# Exploring a minibinder interface on a Sporosarcina DUF541 protein

The binder covers a largely hydrophobic surface of its target, a DUF541 domain-containing protein from Sporosarcina, where a helix lies beside strands and loops. All structures here are computed, and each effect on binding is judged from those models rather than measured.

Target sequence: MKISTETERVKELSEQQRQTMIVTGTGNVTGKPDLVTIQLGITTRAEQLADAQAENTKRSQSVIDHLSTLGIRNNEIQTSSYTVSPQYDYVDGQQRFREYEVQHQLHVIVKDIPKIGEIIDAAVQSGATEVSSIQFGIENSSELYEQALSEAFHNAQAHALALAQAADVVLNQIPVNIHEGIKSEARPFAVQMTKMSAVPRIDPGALEIQATITVTFSYR

Starting binder, 66 residues: NNFNSEESKRKFREFKKFLEKAAKYLKDFLDDEGMKRLAKTLAKLMGFSEDQIKELMAYFEKLLKQ

Folding the sequences together gives this model.
């Protein structure tokens, strides 16, 4: 006596809750760097602050001028920091003032990657005293991200097909819903130098762009 | 910069290790001449002598041939 009622309940559940599966897919595309960001340091010292600053200005302008002759535009060179620090000698447990140190950091964008050695040589010849980092990166990753999205979809589709096969159902390969996840930005690959170690280090980054998507497929 | 100081010797050994990593990791970004020029410039910034720089660059060239 309840056969039609149970059939109606099964039918109602089917109509209210589509037969769907939700899968995630990831895509990874490794990019080739198309720019380098260089942090250059110009450090000057004098007992009088004004003298240390004047020398710093002279050297900084010389560096900027030389880089300009190598094709670096003004908007590709920026001051990232400018720091004045008193320096002391340590005598009998007491600090004694010695001099001022002026540290001027320049942020330089280089799009002609093969020239980075020439550019750093020019900066050093003109007054740069430090190279604190060299970061290889990607200026515009939009096309690489689109490739990663395409791979993420194919990955999700492969997951859905595997599930459909295991469950003995027929997948509708036209998705019901596609949700784009969090975009992962490429991290620069870097050569780092610190004042304390003075020895360059390589921080292996990934010039890898990842896309993650969540896809809903129907089946029967 | 004194060749006999323990700090100078340590810096030289550490820079050789940097060259090993550079030969391994930078080859996808720079050609051999670009890597050699960059390495030479960084060695000059470290304050190595001309003789030390010659030795480091000979070592680096050997690494790049592997």
């Amino acid at each position: 006596m309840k056969i039609s009622t149970e059939t109606e309940r099964v039918k109602e559940l089917s109509e209210q809750q589509r037969q769907t599966m939700i899968v995630t897919g990831t895509g990874n595309v490794t990019g080739k760097p198309d720019l380098v960001t260089i942090q250059l340091g110009i450090t000057t010292r004098a007992e009088q602050l004004a003298d240390a600053q004047a020398e710093n200005t002279k050297r900084s302008q010389s560096v900027i001028d030389h880089l300009s002759t190598l094709g670096i535009r003004n908007n590709e060179i920026q001051t990232s920091s400018y720091t004045v620090s008193p320096q002391y000698d340590y005598v009998d447990g007491q600090q004694r003032f010695r001099e001022y140190e002026v540290q001027h950091q320049l942020h330089v964008i280089v799009k002609d990657i093969p020239k980075i050695g020439e550019i750093i040589d020019a900066a050093v010849q003109s007054g740069a005293t430090e190279v604190s980092s060299i970061q290889f990166g990607i200026e515009n990753s939009s096309e690489l991200y689109e490739q990663a999205l395409s791979e993420a979809f194919h990955n999700a589709q492969a997951h859905a097909l595997a599930l459909a096969q295991a469950a003995d159902v027929v997948l509708n390969q036209i998705p019901v819903n596609i949700h784009e996840g969090i975009k992962s930005e490429a991290r620069p690959f870097a050569v780092q130098m610190t004042k304390m170690s003075a020895v360059p280090r390589i921080d292996p980054g990934a010039l890898e762009i990842q896309a993650t998507i969540t896809v809903t497929f129907s089946y029967r | 910069n004194n060749f006999n100081s323990e700090e100078s010797k340590r810096k030289f050994r550490e820079f050789k290790k940097f060259l090993e990593k550079a030969a391994k990791y930078l080859k996808d970004f720079l050609d051999d001449e670009g890597m050699k020029r960059l390495a030479k410039t960084l060695a000059k910034l470290m304050g190595f002598s001309e003789d030390q720089i010659k030795e480091l660059m000979a070592y680096f060239e050997k690494l790049l041939k592997q």

The binder's first helix lies along target Phe189, Val191 and the stretch from Val199 to Ile202. The loop that follows reaches target Pro33, Ile113 and Phe136, and the second helix runs beside the target helix bearing Gly117, Asp121 and Val124. Each candidate makes one or more swaps in the incumbent, the best binder so far, and is compared with it.

## 1. What do F15Y and R37I do together?

Predicted binding is stronger, and both swaps are carried forward. In the binder's first helix, Tyr15 keeps the phenylalanine's contact with target Pro200 and adds Val199. In the second helix, Ile37 still touches target Gly117 but gives up the arginine's contact with Glu118 and its salt bridge to Asp121. Binder Leu42 also loses target Pro200.

A compact hydrophobic side chain may suit the surface that a glycine leaves exposed, though this candidate cannot separate the two swaps.

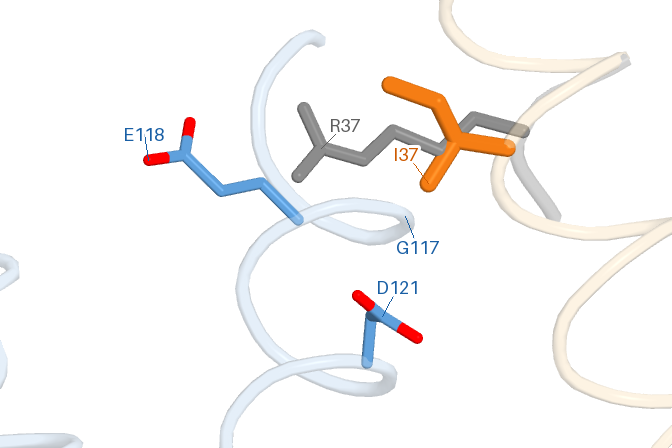
R37I beside target Gly117, Glu118 and Asp121, with the old side chain gray, the new one orange and target residues blue. Each close-up shows one of several predicted models, with close polar atoms joined by dashes; only those that persist from model to model count as bonds in the text.

## 2. How does L38P affect the design?

The modelled interaction gets far weaker. Binder Leu38 sits in the second helix against target Ile134. With proline there, the binder cannot be placed reliably, so its new contacts are unknown. Proline lacks the backbone hydrogen that helical hydrogen bonding needs, and it probably distorts the helix as well as removing the leucine's packing.

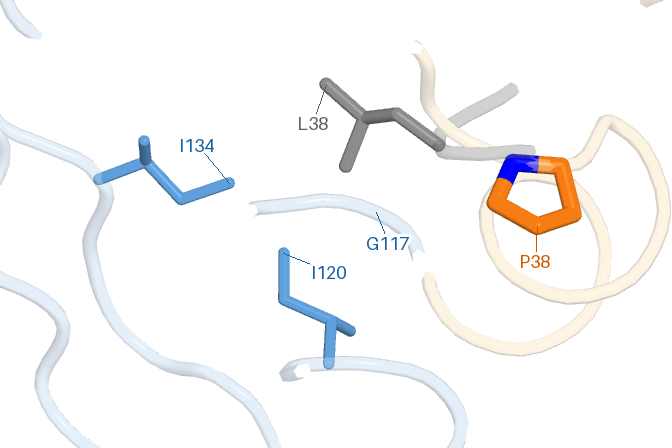
L38P with target Gly117, Ile120 and Ile134.

## 3. What comes of pairing K21E with L26R?

Predicted binding is reduced. In the first helix, binder Leu26 rests against target Phe136 and Phe189, whereas Arg26 finds no lasting partner. Binder Glu21 settles against target Ile202, which the lysine only grazes, and gains elsewhere include a salt bridge from binder Lys44 to target Asp121.

Trading leucine for a charge beside aromatic rings is the likelier cost, although neither swap is tested alone.

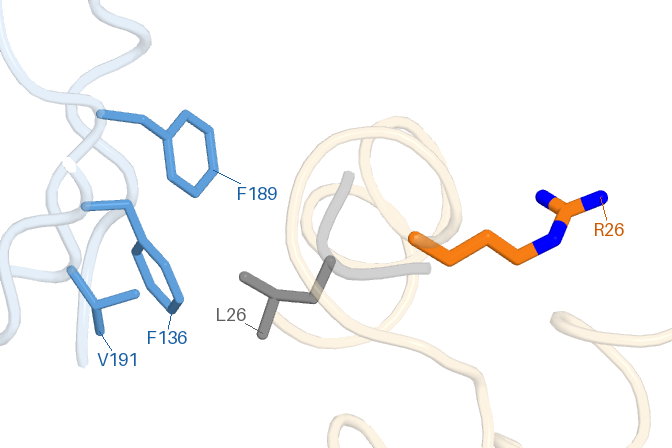
L26R with target Phe136, Phe189 and Val191.

## 4. What does the larger ring of F18W bring?

The swap is predicted to diminish binding. Phe18, in the binder's first helix, lies against target Val191, Pro200 and Ile202. Tryptophan keeps the latter two, adds Arg201 and hydrogen-bonds to the Pro200 backbone, but loses Val191. The smaller ring seems to fit this hydrophobic patch better, and a new hydrogen bond does not appear to make up the difference.

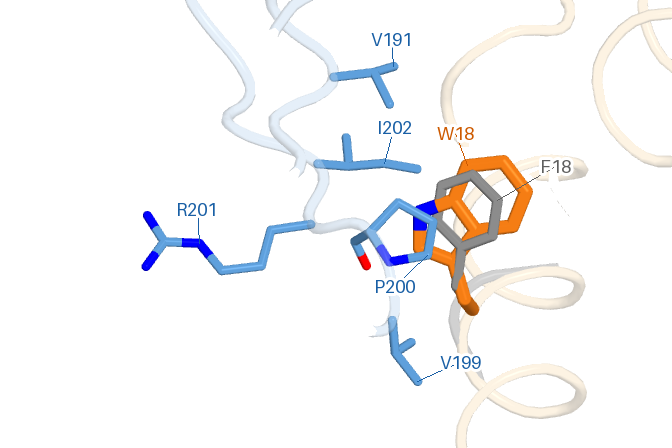
F18W with target Val191, Val199, Pro200, Arg201 and Ile202.

## 5. How do L30Y and L45R fare as a pair?

The predicted effect is strongly negative. In the binder's loop, Tyr30 keeps target Ile113 but exchanges Ile116 for Pro33 and Phe136. In the second helix, Arg45 keeps target Val124 but exchanges Val131 for Met196. The whole binder shifts, and despite some new contacts, its Leu26 loses target Phe136 and its Phe29 loses both Phe136 and Phe189.

Either extra bulk in the loop or a charge among the target's valines could be responsible.

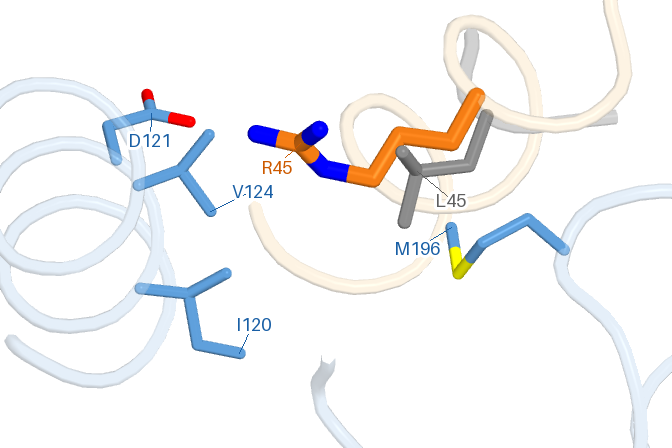
L45R with target Ile120, Asp121, Val124 and Met196, the old binder laid onto the new pose.

## 6. What happens with Y25E in the first helix?

Predicted binding is weaker. Binder Tyr25 leans on target Phe189, while the glutamate meets Val191 instead and the binder repositions. Its Tyr15 and Phe18 leave target Pro200, its Glu14 leaves target Val199, and new contacts form with target Met193. An aromatic ring against Phe189 may help hold this helix in place in a way that a carboxylate cannot.

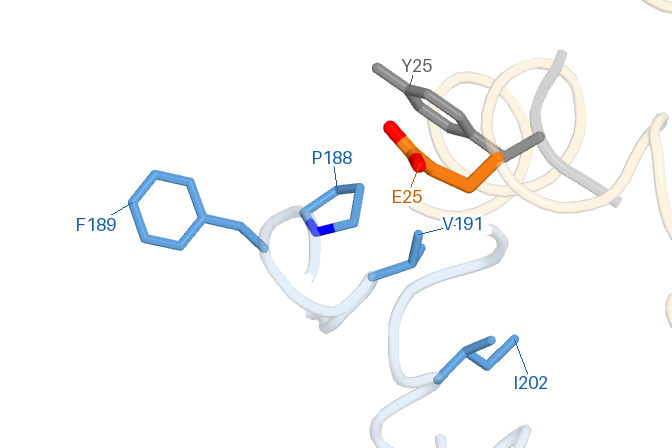
Y25E with target Pro188, Phe189, Val191 and Ile202.

## 7. How does the loop respond to F29L?

This swap is predicted to boost binding, and the candidate becomes the incumbent. Binder Leu29 retains the phenylalanine's contacts with target Pro33, Phe136 and Phe189, and drops Leu207. The contacts alone do not explain the gain, though a smaller, more flexible side chain may nestle more easily among the target's rings.

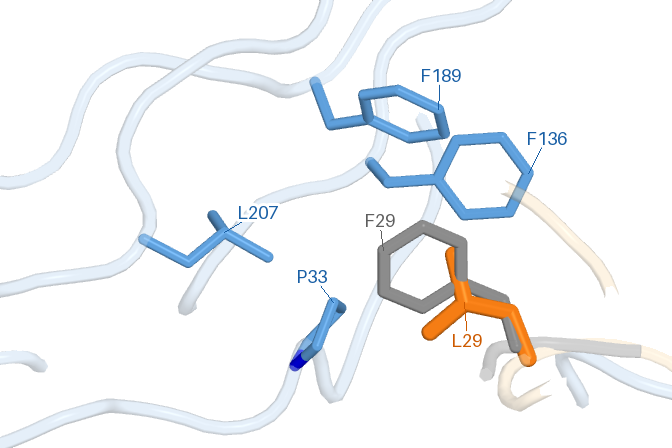
F29L with target Pro33, Phe136, Phe189 and Leu207.

## 8. What follows when Y25F removes a hydroxyl?

Predicted binding is essentially unchanged, so the incumbent keeps Tyr25. Binder Phe25 touches target Phe189 and Ile202 as the tyrosine does, and also reaches Pro204. Taken with Y25E, this suggests that the ring matters more than its hydroxyl.

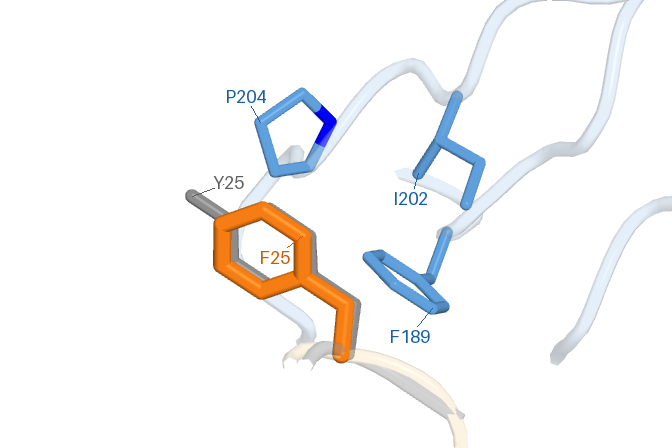
Y25F with target Phe189, Ile202 and Pro204.

## 9. What if E14V accompanies Y25F?

The modelled interaction gets weaker. In the first helix, binder Glu14 lies against target Val199, but the shorter valine makes no consistent contact. Binder Phe25 now meets target Pro204 in place of Phe189 and Ile202. Binder Lys11, Leu26 and Leu42 also lose target Val199, Phe189 and Met193, respectively.

Since Y25F alone is neutral, suspicion falls on E14V or the combination. Valine has less reach than glutamate and is less at home in a helix.

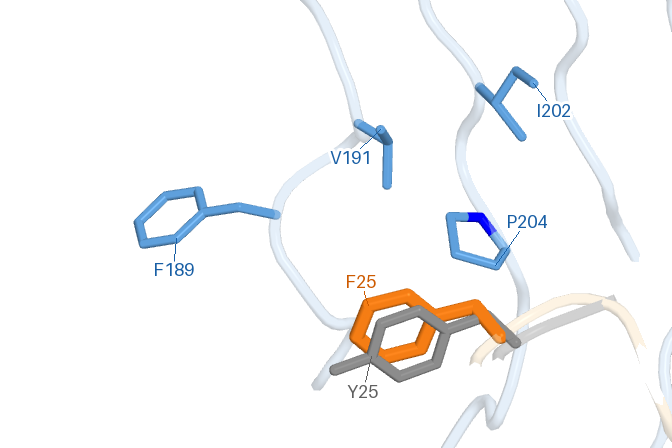
Y25F with target Phe189, Val191, Ile202 and Pro204.

## 10. What does I37R, a return to the starting residue, do?

Predicted binding is reduced, and Ile37 stays. The binder's isoleucine touches target Gly117 and Asp121 in the incumbent. Arginine keeps both, adds Glu118 and restores the salt bridge to Asp121, so lost contacts are not the explanation.

An exposed salt bridge may repay little of the cost of immobilizing and partly dehydrating arginine. This isolated swap suggests that R37I contributes to the first candidate's gain.

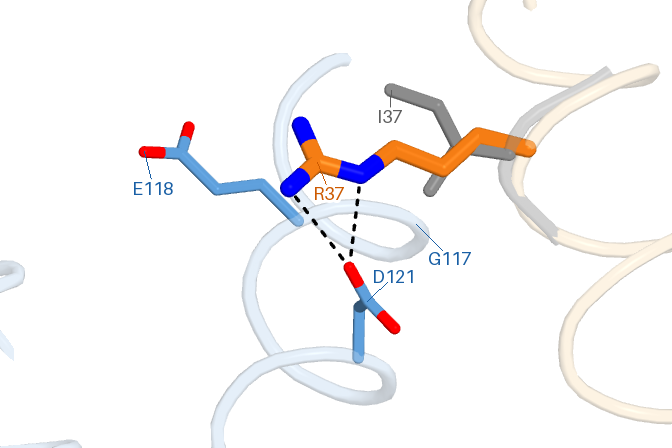
I37R with target Gly117, Glu118 and Asp121.

## 11. What is the effect of L45S in the second helix?

Predicted binding is much weaker. Binder Leu45 covers target Val124 and Val131, whereas serine only brushes Met193 and Met196. Binder Thr41 also loses its hydrogen bond to target Asp121, although binder Leu30 gains target Phe136.

Both this small polar residue and the earlier arginine abandon Val131, which suggests that the site needs a substantial hydrophobic side chain.

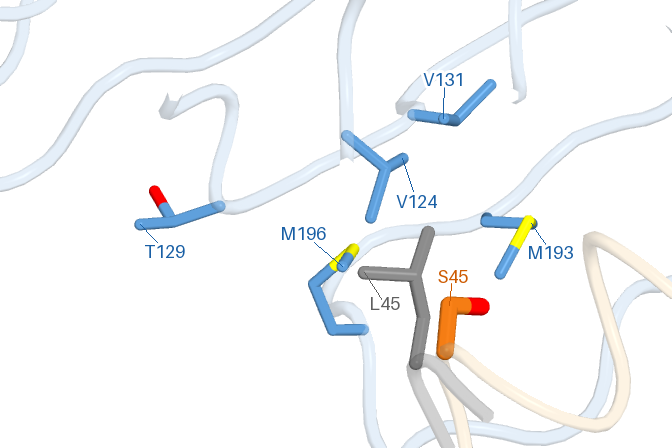
L45S with target Val124, Thr129, Val131, Met193 and Met196.

## 12. What happens when K21Q removes a charge?

The predicted effect is neutral, and the swap is not kept. In the binder's first helix, Lys21 and Gln21 each rest on target Ile202. That contact probably relies on the carbon stem common to both side chains more than on the charge.

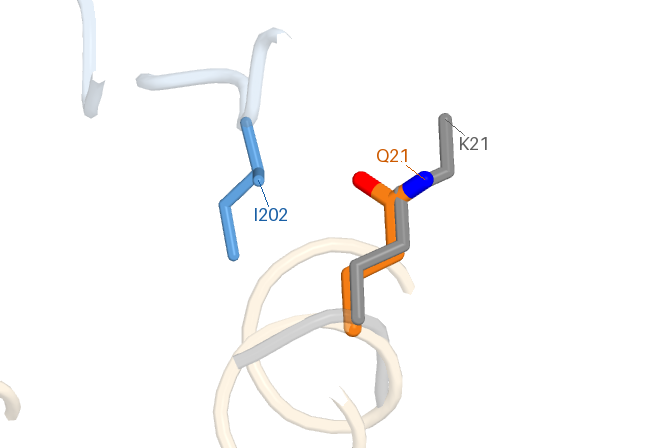
K21Q with target Ile202.

## 13. How does D28P play out in the loop?

The modelled interaction holds about steady, and Asp28 remains. Neither residue at binder position 28 makes lasting contact with the target. Nearby, binder Leu26 gains target Val191 and Ile202, while binder Lys21 loses Ile202. The loop seems to accept proline here without benefiting from it.

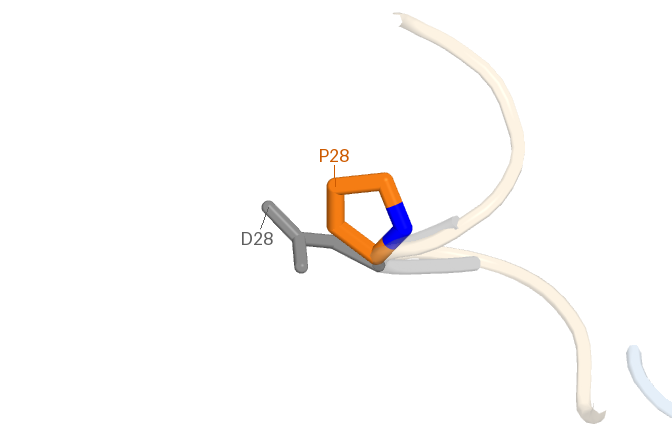
D28P, with no target residue close enough to be drawn.

## 14. How does D31P play out in the same loop?

Predicted binding is improved, and the swap joins the incumbent. Binder Asp31 has no regular partner, but Pro31 sits against target Pro114. In the second helix, binder Leu38 gains target Ile120, and binder Leu42 moves from target Met193 to Val131.

Proline may both supply hydrophobic contact and stiffen the approach to that helix. Its effect appears to depend on location, given the neutral result at position 28 and the large loss at 38.

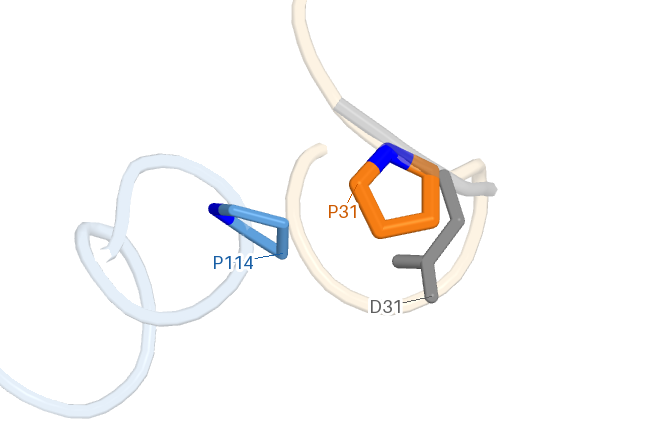
D31P with target Pro114.

## 15. What do K21Q and Y25F do in combination?

Predicted binding stays about level, so neither is adopted. Binder Gln21 keeps the lysine's contact with target Ile202, while binder Phe25 holds target Phe189 and Ile202 but loses Pro204. Binder Phe18 and Leu26 gain target Arg201 and Ile202, respectively. Two swaps that are neutral separately remain so together.

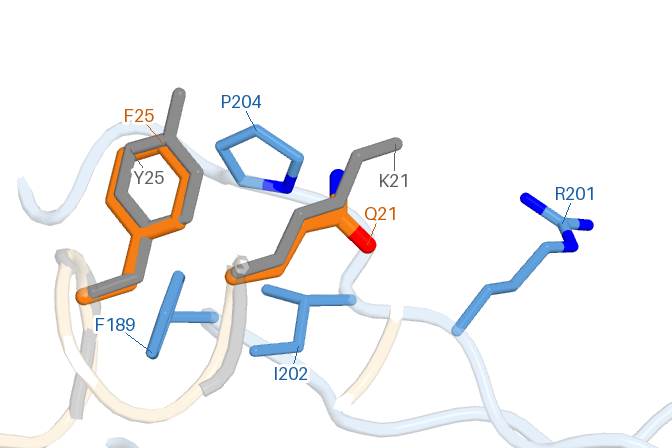
Y25F and K21Q with target Phe189, Arg201, Ile202 and Pro204.

## 16. What does the branched side chain of M46I do?

There is little change in predicted binding, and Met46 is retained. In the binder's second helix, the methionine spans target Ala198, Val199 and Pro200, while isoleucine meets Met193 and Ala198. One hydrophobic arrangement apparently substitutes for the other.

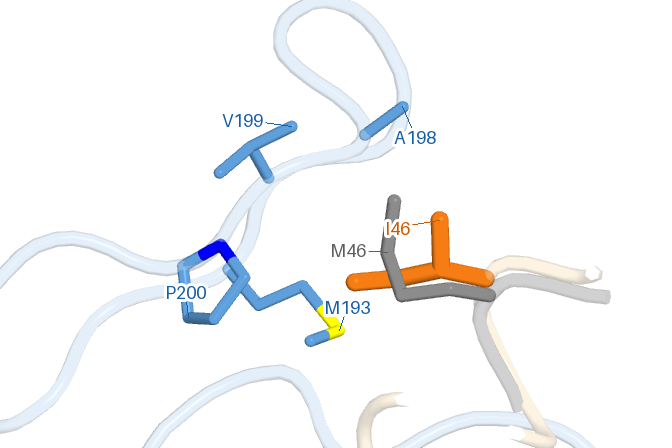
M46I with target Met193, Ala198, Val199 and Pro200.

## 17. What about Q52E in the third helix?

The modelled interaction is much the same, and the incumbent stands. Neither Gln52 nor Glu52 in the binder engages the target consistently, which probably explains why the added charge matters little. Binder Leu42 regains target Met193 without evident benefit.

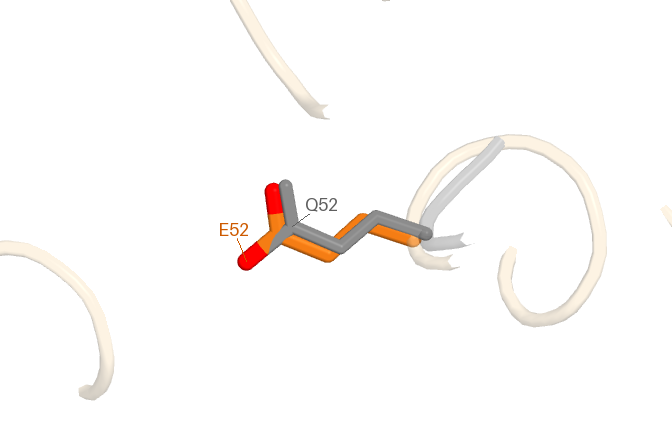
Q52E, with no target residue near enough to be drawn.

## Which design comes out best?

Candidate 14, carrying F15Y, F29L, D31P and R37I, is the best overall. Its predicted binding is far stronger than that of the starting design, and its interface is modelled with confidence.

Final binder: NNFNSEESKRKFREYKKFLEKAAKYLKDLLPDEGMKILAKTLAKLMGFSEDQIKELMAYFEKLLKQ

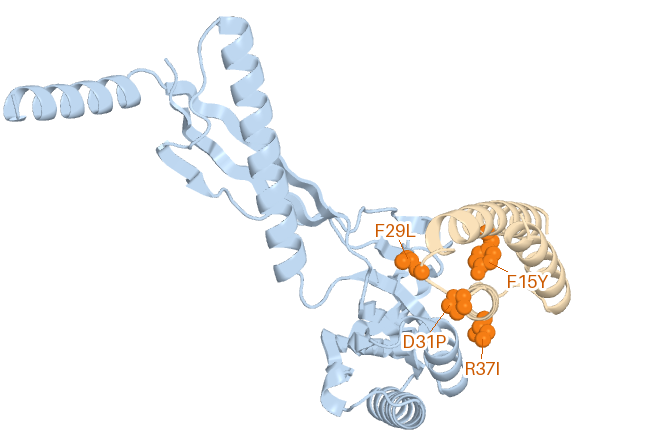
The whole final complex, with the target pale blue, the binder pale orange and side chains that differ from the start as orange spheres.

## What does this target want from a binder?

The predictions favor a continuous hydrophobic face with closely fitted side chains. In the binder's first helix, Tyr15, Phe18 and Tyr25 cover target Pro200, Val191, Ile202 and Phe189. Position 18 prefers phenylalanine to tryptophan, and position 25 accepts tyrosine or phenylalanine. Long polar side chains serve at the margins, with binder Lys11 and Glu14 on target Val199, and lysine or glutamine at binder position 21 on target Ile202.

Around the binder's loop, the models favor leucines at 26 and 29 against target Phe136 and Phe189, leucine at 30 against target Ile113 and Ile116, and proline at 31 against target Pro114. In the second helix, they prefer isoleucine to arginine at 37 and retain leucines at 38, 42 and 45 over target Ile120, Ile134, Val131 and Val124. Binder Thr41 supplies a hydrogen bond to target Asp121, and position 46 takes methionine or isoleucine.

The predictions argue against proline at binder position 38, glutamate at 25 and serine at 45. Less certainly, because those swaps come in pairs, they disfavor valine at 14, arginine at 26 or 45 and tyrosine at 30. In these models, an added salt bridge or hydrogen bond is a poor trade for a hydrophobic side chain that already fits.